The surface covered by this nanobody ran from a short helix and the loop after it, across the end of a strand, to the highly charged C-terminal tail of the target, the RQC P-site tRNA stabilizing factor from Synergistota. All structures and effects on binding described here were computed rather than measured, with each outcome reflecting how a structure predictor judged the interface.

The target sequence, possibly one domain of the protein: MRLDRFLKLARIVKRRTVAQEMVDIGAVRVNGRGAKPSAAVKAGDLLEVAFPNRVLALRVLTEDEGSLKRGQPCFEVVEERRVDREEKPW

The starting nanobody, which served as the first lead: EVQLVESGGGLVQPGGSLRLSCAASGFLFSFFTMSWVRQAPGKGLEWIGRISQGGSTNYNPSLQSLVTISRDNSKNTLYLQMNSLRAEDTATYYCARSKFFSTEIDYWGQGTTVTVSS

Here is the predicted structure of the unmutated complex.
């Protein structure tokens, strides 16, 4: 599944266009590396997502579209930390 | 396309106050540190201050008694409040965006002119 679609369907980000822009500006890493919005996401991947005031690290449990649309658990939170400055989140 | 449009400039008397606005579009405004910079006629750029994505402010120490920077993320708008204005505050005032999670400026507005004169 595309990274931007996963972020939206998993309800990490409300709109897919916002998810695309977050990935483009470098606010999302997949397995410690920067990614394109089209990057493939699979179970076991570590995603790091930088929001304005926090960084969320999560493990992907499933990329199955049916499960995501039904609102089934699709990730687990590994770490969450506050950020409130210009410093790089990683 | 990133756009930054300053407004609110004009003529003000010494001792007066003025609030400048910067309308932002074409990017995730709430994700970026924003700055105000000014340039007096015939002089170089002078950094006024910045406001982080989380709302923390940093000011040029020589200007901190004059200015307050704020933002309204719901309106994609950056503000500069200026008080007790003097003739030396006459300048073009620029809104600027920093790179993501950085203080390095990568986009500038066109500027709005403030003239402080009797």

Residues are numbered sequentially along each chain, not by an antibody scheme.

## Design 1: Serine at 31

With serine in place of Phe31 in CDR1, the nanobody ranked far worse than the starting design. The phenylalanine had rested against the target's Met22, Ile25 and Pro52, and without it no reliable binding pose emerged. A small polar side chain probably could not cover this hydrophobic patch.

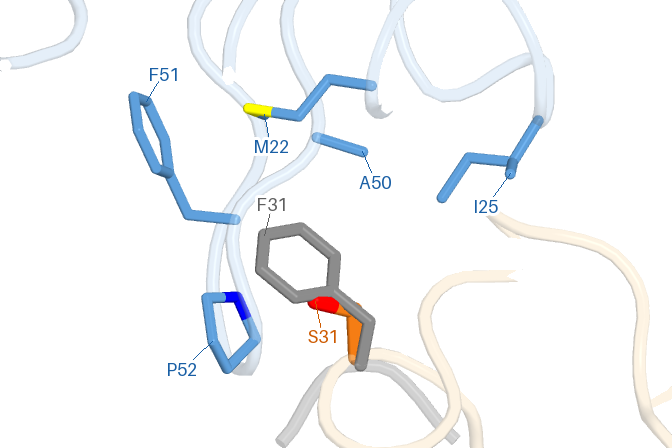
Serine (orange) in place of Phe31 (gray), with target residues in blue, including Met22, Ile25 and Pro52. Throughout, dashed lines are the polar contacts of just the one model drawn; the discussion ignores those that don't recur across predictions.

## Design 2: Aspartate at 100

Aspartate in place of Phe100 in CDR3 made a much poorer predicted binder. The ring had lain over the target's Ile25, Gly26 and Ala27, whereas the variant could not be placed with confidence. That stretch likely suited a flat nonpolar group and offered little to compensate a buried charge.

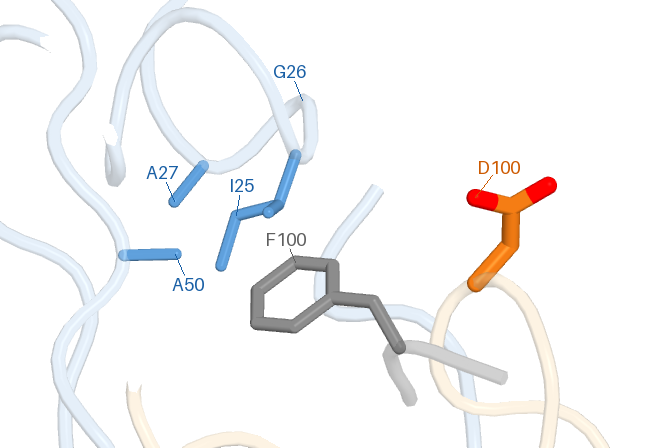
Aspartate in place of Phe100, with target Ile25, Gly26, Ala27 and Ala50.

## Design 3: Tryptophan at 101

Tryptophan in place of Phe101 in CDR3 left the ranking about the same. Both rings met the target's Val83, Glu87 and Pro89, but tryptophan exchanged Glu86 for Lys88, while binder Arg50 gained packing against target Glu86. The extra bulk seemed only to redistribute contacts, and the swap was not kept.

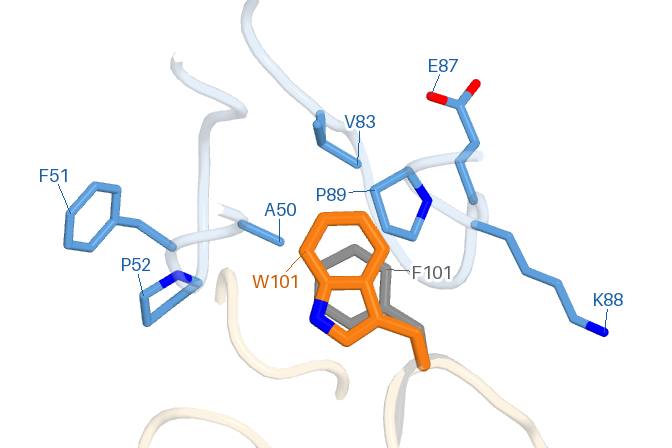
Tryptophan in place of Phe101, with target Val83, Glu87, Lys88 and Pro89.

## Design 4: Isoleucine at 28

The design with isoleucine in place of Leu28 in CDR1 underperformed heavily in silico. Leucine had packed against Val18 and Glu21 on the target helix and made a backbone hydrogen bond to that glutamate. Isoleucine gave no dependable pose. Since both are hydrophobic and equal in size, side-chain shape probably mattered.

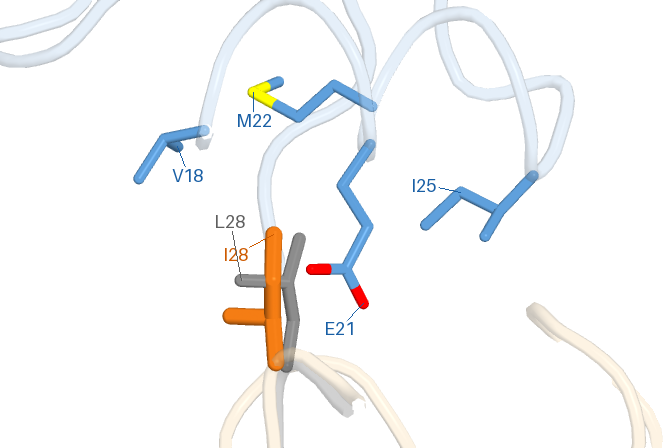
Isoleucine in place of Leu28, with target Val18, Glu21, Met22 and Ile25.

## Design 5: Isoleucine at 103

Isoleucine in place of Thr103 in CDR3 ranked about level with the current lead, still the starting design. Either residue leaned on target Glu86. Binder Ser52 gained contact with target Arg85, while binder Gln53 lost its hydrogen bond to that residue's backbone. The swap was set aside.

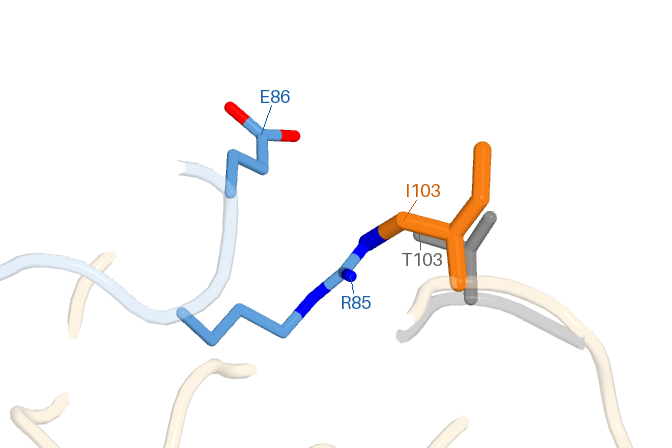
Isoleucine in place of Thr103, with target Arg85 and Glu86.

## Design 6: Leucine at 54

With leucine in place of Gly54 in CDR2, the nanobody was expected to be a stronger binder. Glycine had made no consistent contact, whereas leucine reached the target's Asn53 and Asp84. The added packing apparently outweighed the loss of binder Gln53's hydrogen bond to the backbone of target Arg85. This design became the current lead.

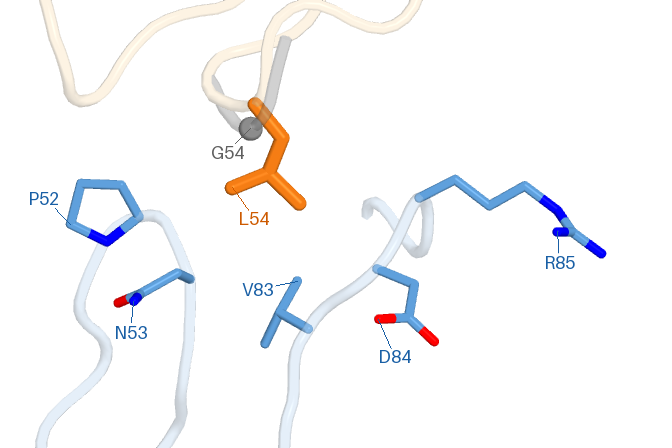
Leucine in place of Gly54, with target Asn53, Asp84 and Arg85.

## Design 7: Isoleucine at 32

Isoleucine in place of Phe32 in CDR1 ranked worse than the current lead. The ring had touched target Ile25, but the shorter isoleucine found no lasting partner, and binder Leu28 lost its backbone hydrogen bond to target Glu21. New packing of binder Leu28 on target Ile25, and binder Leu54 on target Pro52, evidently did not compensate.

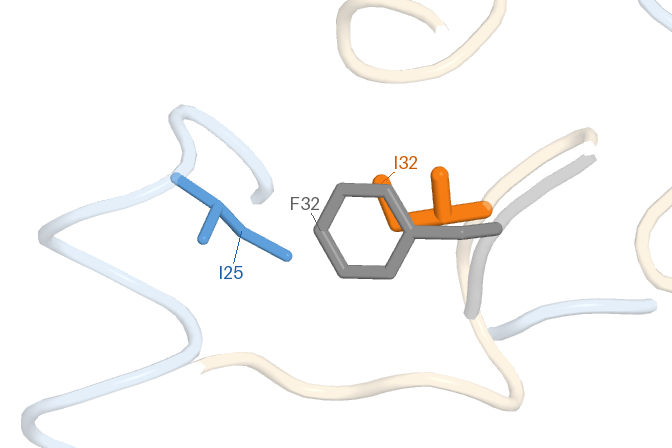
Isoleucine in place of Phe32, with target Ile25.

## Design 8: Lysine at 54

A far poorer predicted binder resulted from lysine in place of Leu54. Lysine kept contact with target Asn53 and moved from Asp84 to Val83, hydrogen bonding to the valine's backbone, while binder Ser52 picked up target Arg85. These contacts did not explain the drop, though partly burying a charge may have been costly.

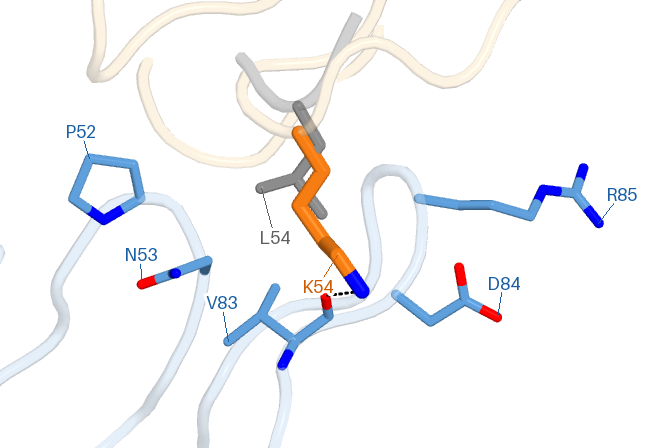
Lysine in place of Leu54, with target Asn53, Val83 and Asp84.

## Design 9: Alanine at 30

Alanine in place of Ser30 in CDR1 made no appreciable difference in silico. Both residues only grazed the target's Pro52, which suggested that the serine hydroxyl contributed little. The current lead kept its serine.

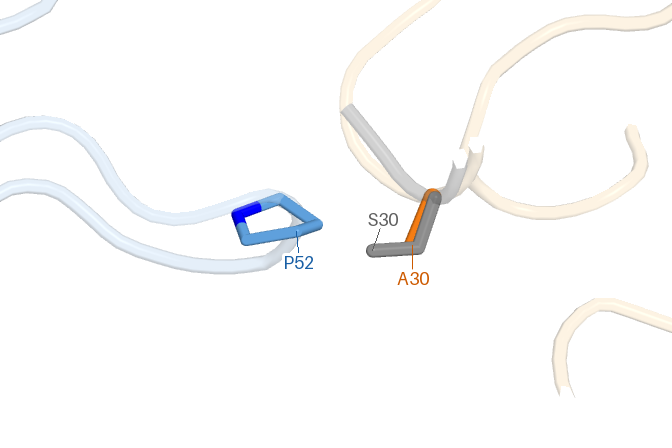
Alanine in place of Ser30, with target Pro52.

## Design 10: Phenylalanine at 54

Phenylalanine in place of Leu54 underperformed the current lead in silico. The ring retained the target's Asn53 and Asp84 and added Val83 and Arg85, and binder Thr33 gained a hydrogen bond to target Glu86. However, binder Gln53 lost its bond to the backbone of target Pro52, so the bulkier residue may have displaced a useful neighbour.

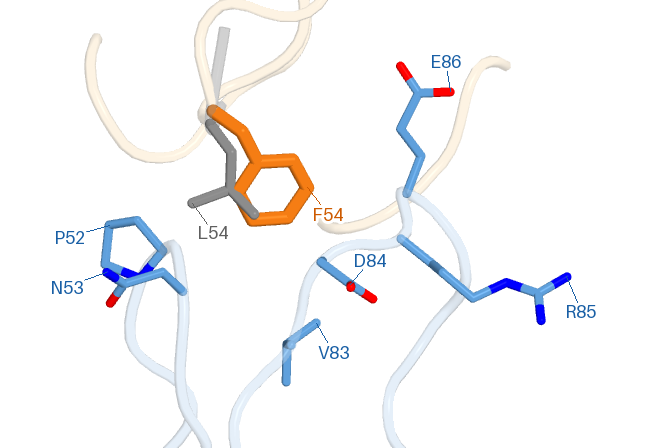
Phenylalanine in place of Leu54, with target Pro52, Asn53, Val83, Asp84 and Arg85.

## Design 11: Isoleucine at 53

The design carrying isoleucine in place of Gln53 in CDR2 was expected to be a much weaker binder. Isoleucine still sat against target Pro52 but could not reproduce glutamine's hydrogen bond to its backbone. Binder Phe101 gained contact with target Arg85, yet the missing polar link seemed to count for more.

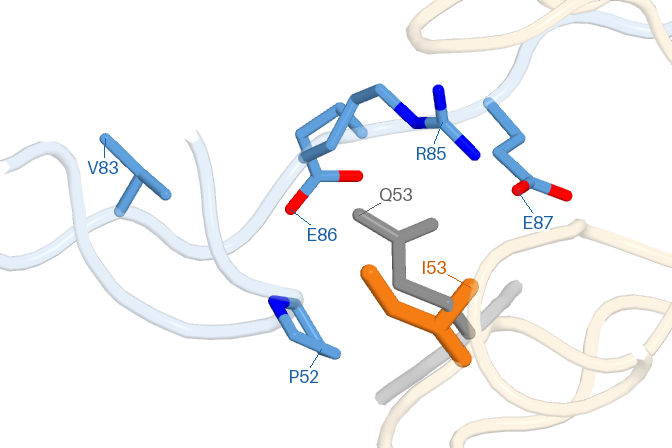
Isoleucine in place of Gln53, with target Pro52 and Arg85.

## Design 12: Aspartate at 54

Aspartate in place of Leu54 ranked far worse. Packing against the target's Asn53 and Asp84 gave way to a faint touch on Arg85. Binder Ser52 also met that arginine, but binder Gln53 lost its hydrogen bond to target Pro52. Besides losing leucine's packing, the carboxylate may have been repelled by target Asp84.

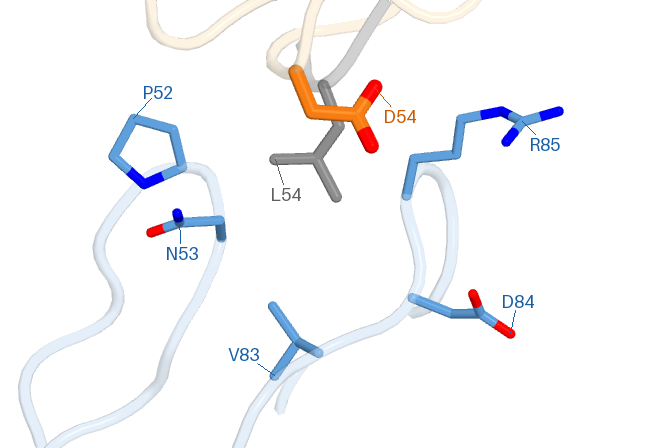
Aspartate in place of Leu54, with target Pro52, Asn53, Asp84 and Arg85.

## Design 13: Histidine at 28

With histidine in place of Leu28, the nanobody was a much poorer predicted binder. Leucine's fit against the target's Val18 and Glu21 was replaced by an uncertain pose. Taken with the isoleucine result, this suggested that the site favored leucine's particular nonpolar shape.

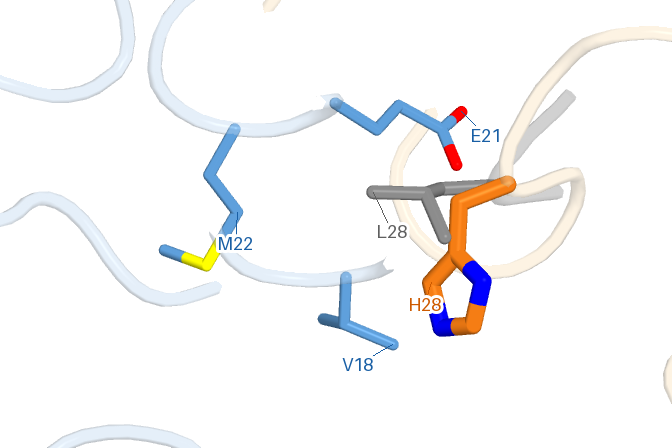
Histidine in place of Leu28, with target Val18, Glu21 and Met22.

## Design 14: Glutamate at 98

Glutamate in place of Ser98 in CDR3 outperformed the current lead in silico by a wide margin. Serine had lacked a stable contact, while the longer, negatively charged glutamate packed against target Lys88 and formed a salt bridge with it.

Contacts shifted along the tail too. Binder Ser52 and Gln53 gained hydrogen bonds to the backbones of target Arg85 and Glu87, respectively. Binder Phe101 left target Pro89, and binder Arg50 ended up near the like charge of target Lys88. The salt bridge plausibly anchored a more favorable arrangement of the tail. This design, with Leu54 and Glu98, became the current lead.

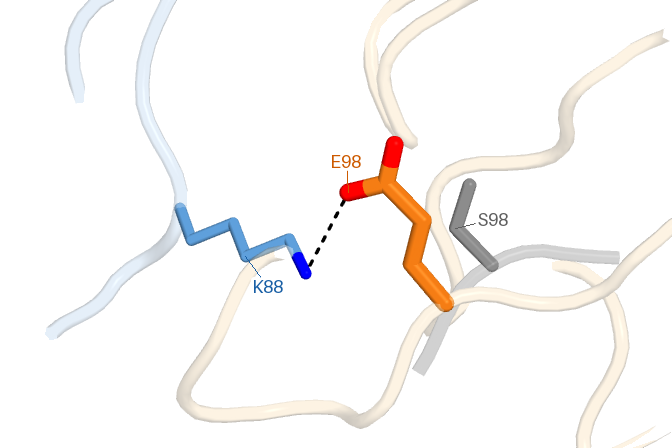
Glutamate in place of Ser98, with target Lys88.

## Design 15: Serine at 101

Serine in place of Phe101 ranked better. In the current lead, the ring had only skimmed the target's Ile25, Gly26 and Trp90, whereas serine settled against Trp90. With the ring's earlier tail contacts already gone, a smaller residue may have let the tryptophan approach more closely. The swap was carried forward with Leu54 and Glu98.

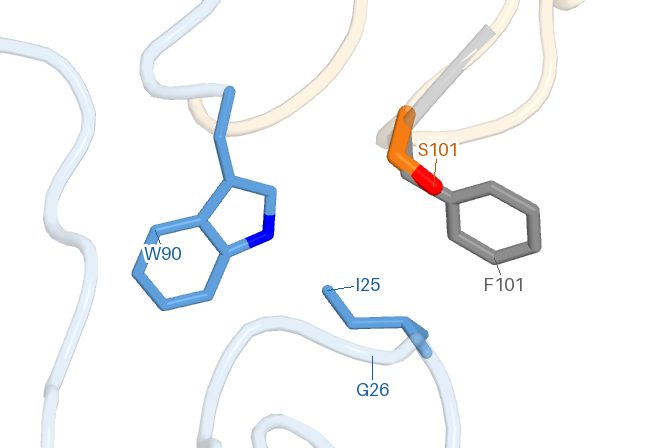
Serine in place of Phe101, with target Ile25, Gly26 and Trp90.

## Design 16: Isoleucine at 31

A much weaker binder was expected from isoleucine in place of Phe31. The ring had spanned the target's Met22, Ile25, Phe51 and Pro52, of which isoleucine held only Ile25 and Pro52. Binder Ser101 also lost target Trp90. Alongside the serine result at position 31, this implied that the patch needed a ring's breadth as well as hydrophobicity.

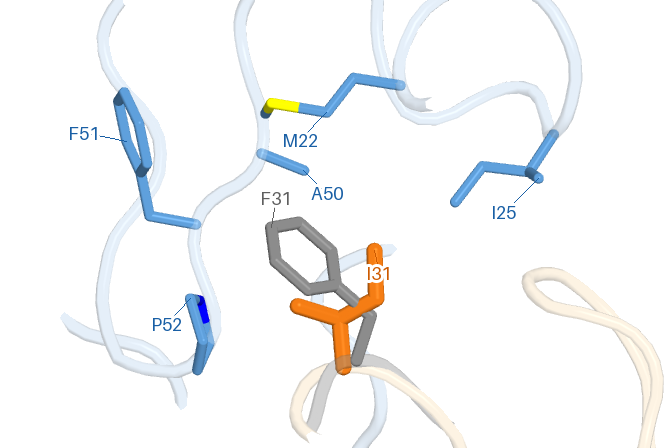
Isoleucine in place of Phe31, with target Met22, Ile25, Phe51 and Pro52.

## Design 17: Serine at 55

The design with serine in place of Gly55 in CDR2 performed about as well as the current lead in silico. Neither residue did more than brush target Arg85, so the added side chain seemed to find little to do. Glycine stayed.

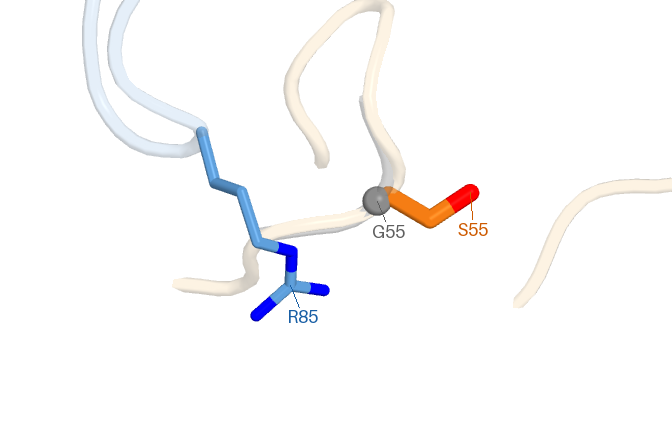
Serine in place of Gly55, with target Arg85.

## Design 18: Serine at 103

Serine in place of Thr103 left the ranking essentially unchanged. Threonine by now made only glancing contact with target Lys88, and serine did likewise. As with isoleucine earlier, the position appeared tolerant, and threonine was retained.

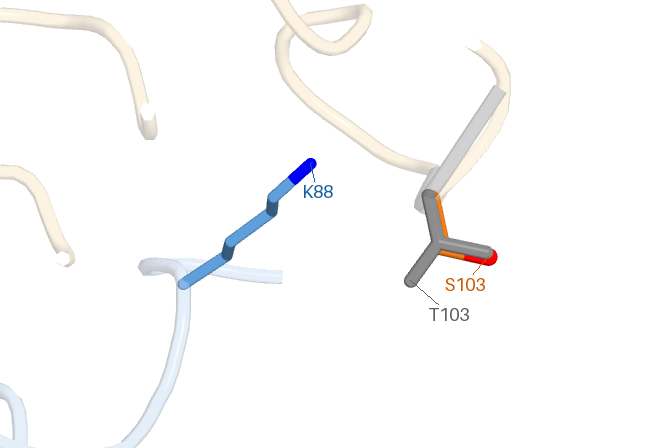
Serine in place of Thr103, with target Lys88.

## The resulting design and the target's preferences

The best overall was design 15, with leucine in place of Gly54, glutamate in place of Ser98 and serine in place of Phe101. It ranked far better than the starting nanobody, and its interface was predicted with confidence.

Its sequence: EVQLVESGGGLVQPGGSLRLSCAASGFLFSFFTMSWVRQAPGKGLEWIGRISQLGSTNYNPSLQSLVTISRDNSKNTLYLQMNSLRAEDTATYYCAREKFSSTEIDYWGQGTTVTVSS

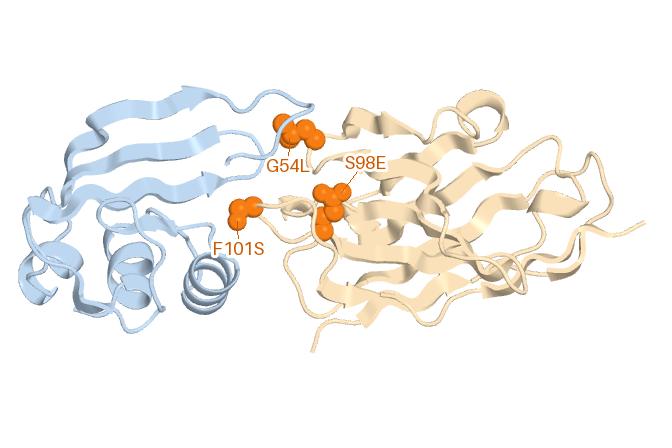
The final complex, with the target in pale blue, the binder in pale orange and the side chains that differ from the start as orange spheres.

On the helix and the nonpolar surface beside it, the predictions favored hydrophobic side chains of specific shape. Binder Leu28 fitted target Val18 and Glu21, while binder Phe31, Phe32 and Phe100 gathered around target Ile25, with Phe100 finally extending to the target's Ala50, Pro89 and Trp90. Every swap tried at these binder positions ranked worse, even those to isoleucine.

Toward the tail, the predictions favored an acidic binder residue at 98 to pair with target Lys88, a hydrogen-bonding glutamine at 53 for the backbone of target Pro52, and a medium-sized aliphatic residue at 54. Once Glu98 was present, a small serine was preferred at 101. Hydrogen bonds involving backbone also joined binder Ser52 and Leu54 to target Arg85, and binder Lys99 and Ser102 to target Lys88, although their individual contributions were not isolated.

The predictions argued against shrinking the aromatic residues around target Ile25, reshaping binder Leu28, removing the amide of binder Gln53, or replacing binder Leu54 with a bulky ring or either charge. Binder positions 30, 55 and 103 tolerated the swaps tried but offered no predicted gain.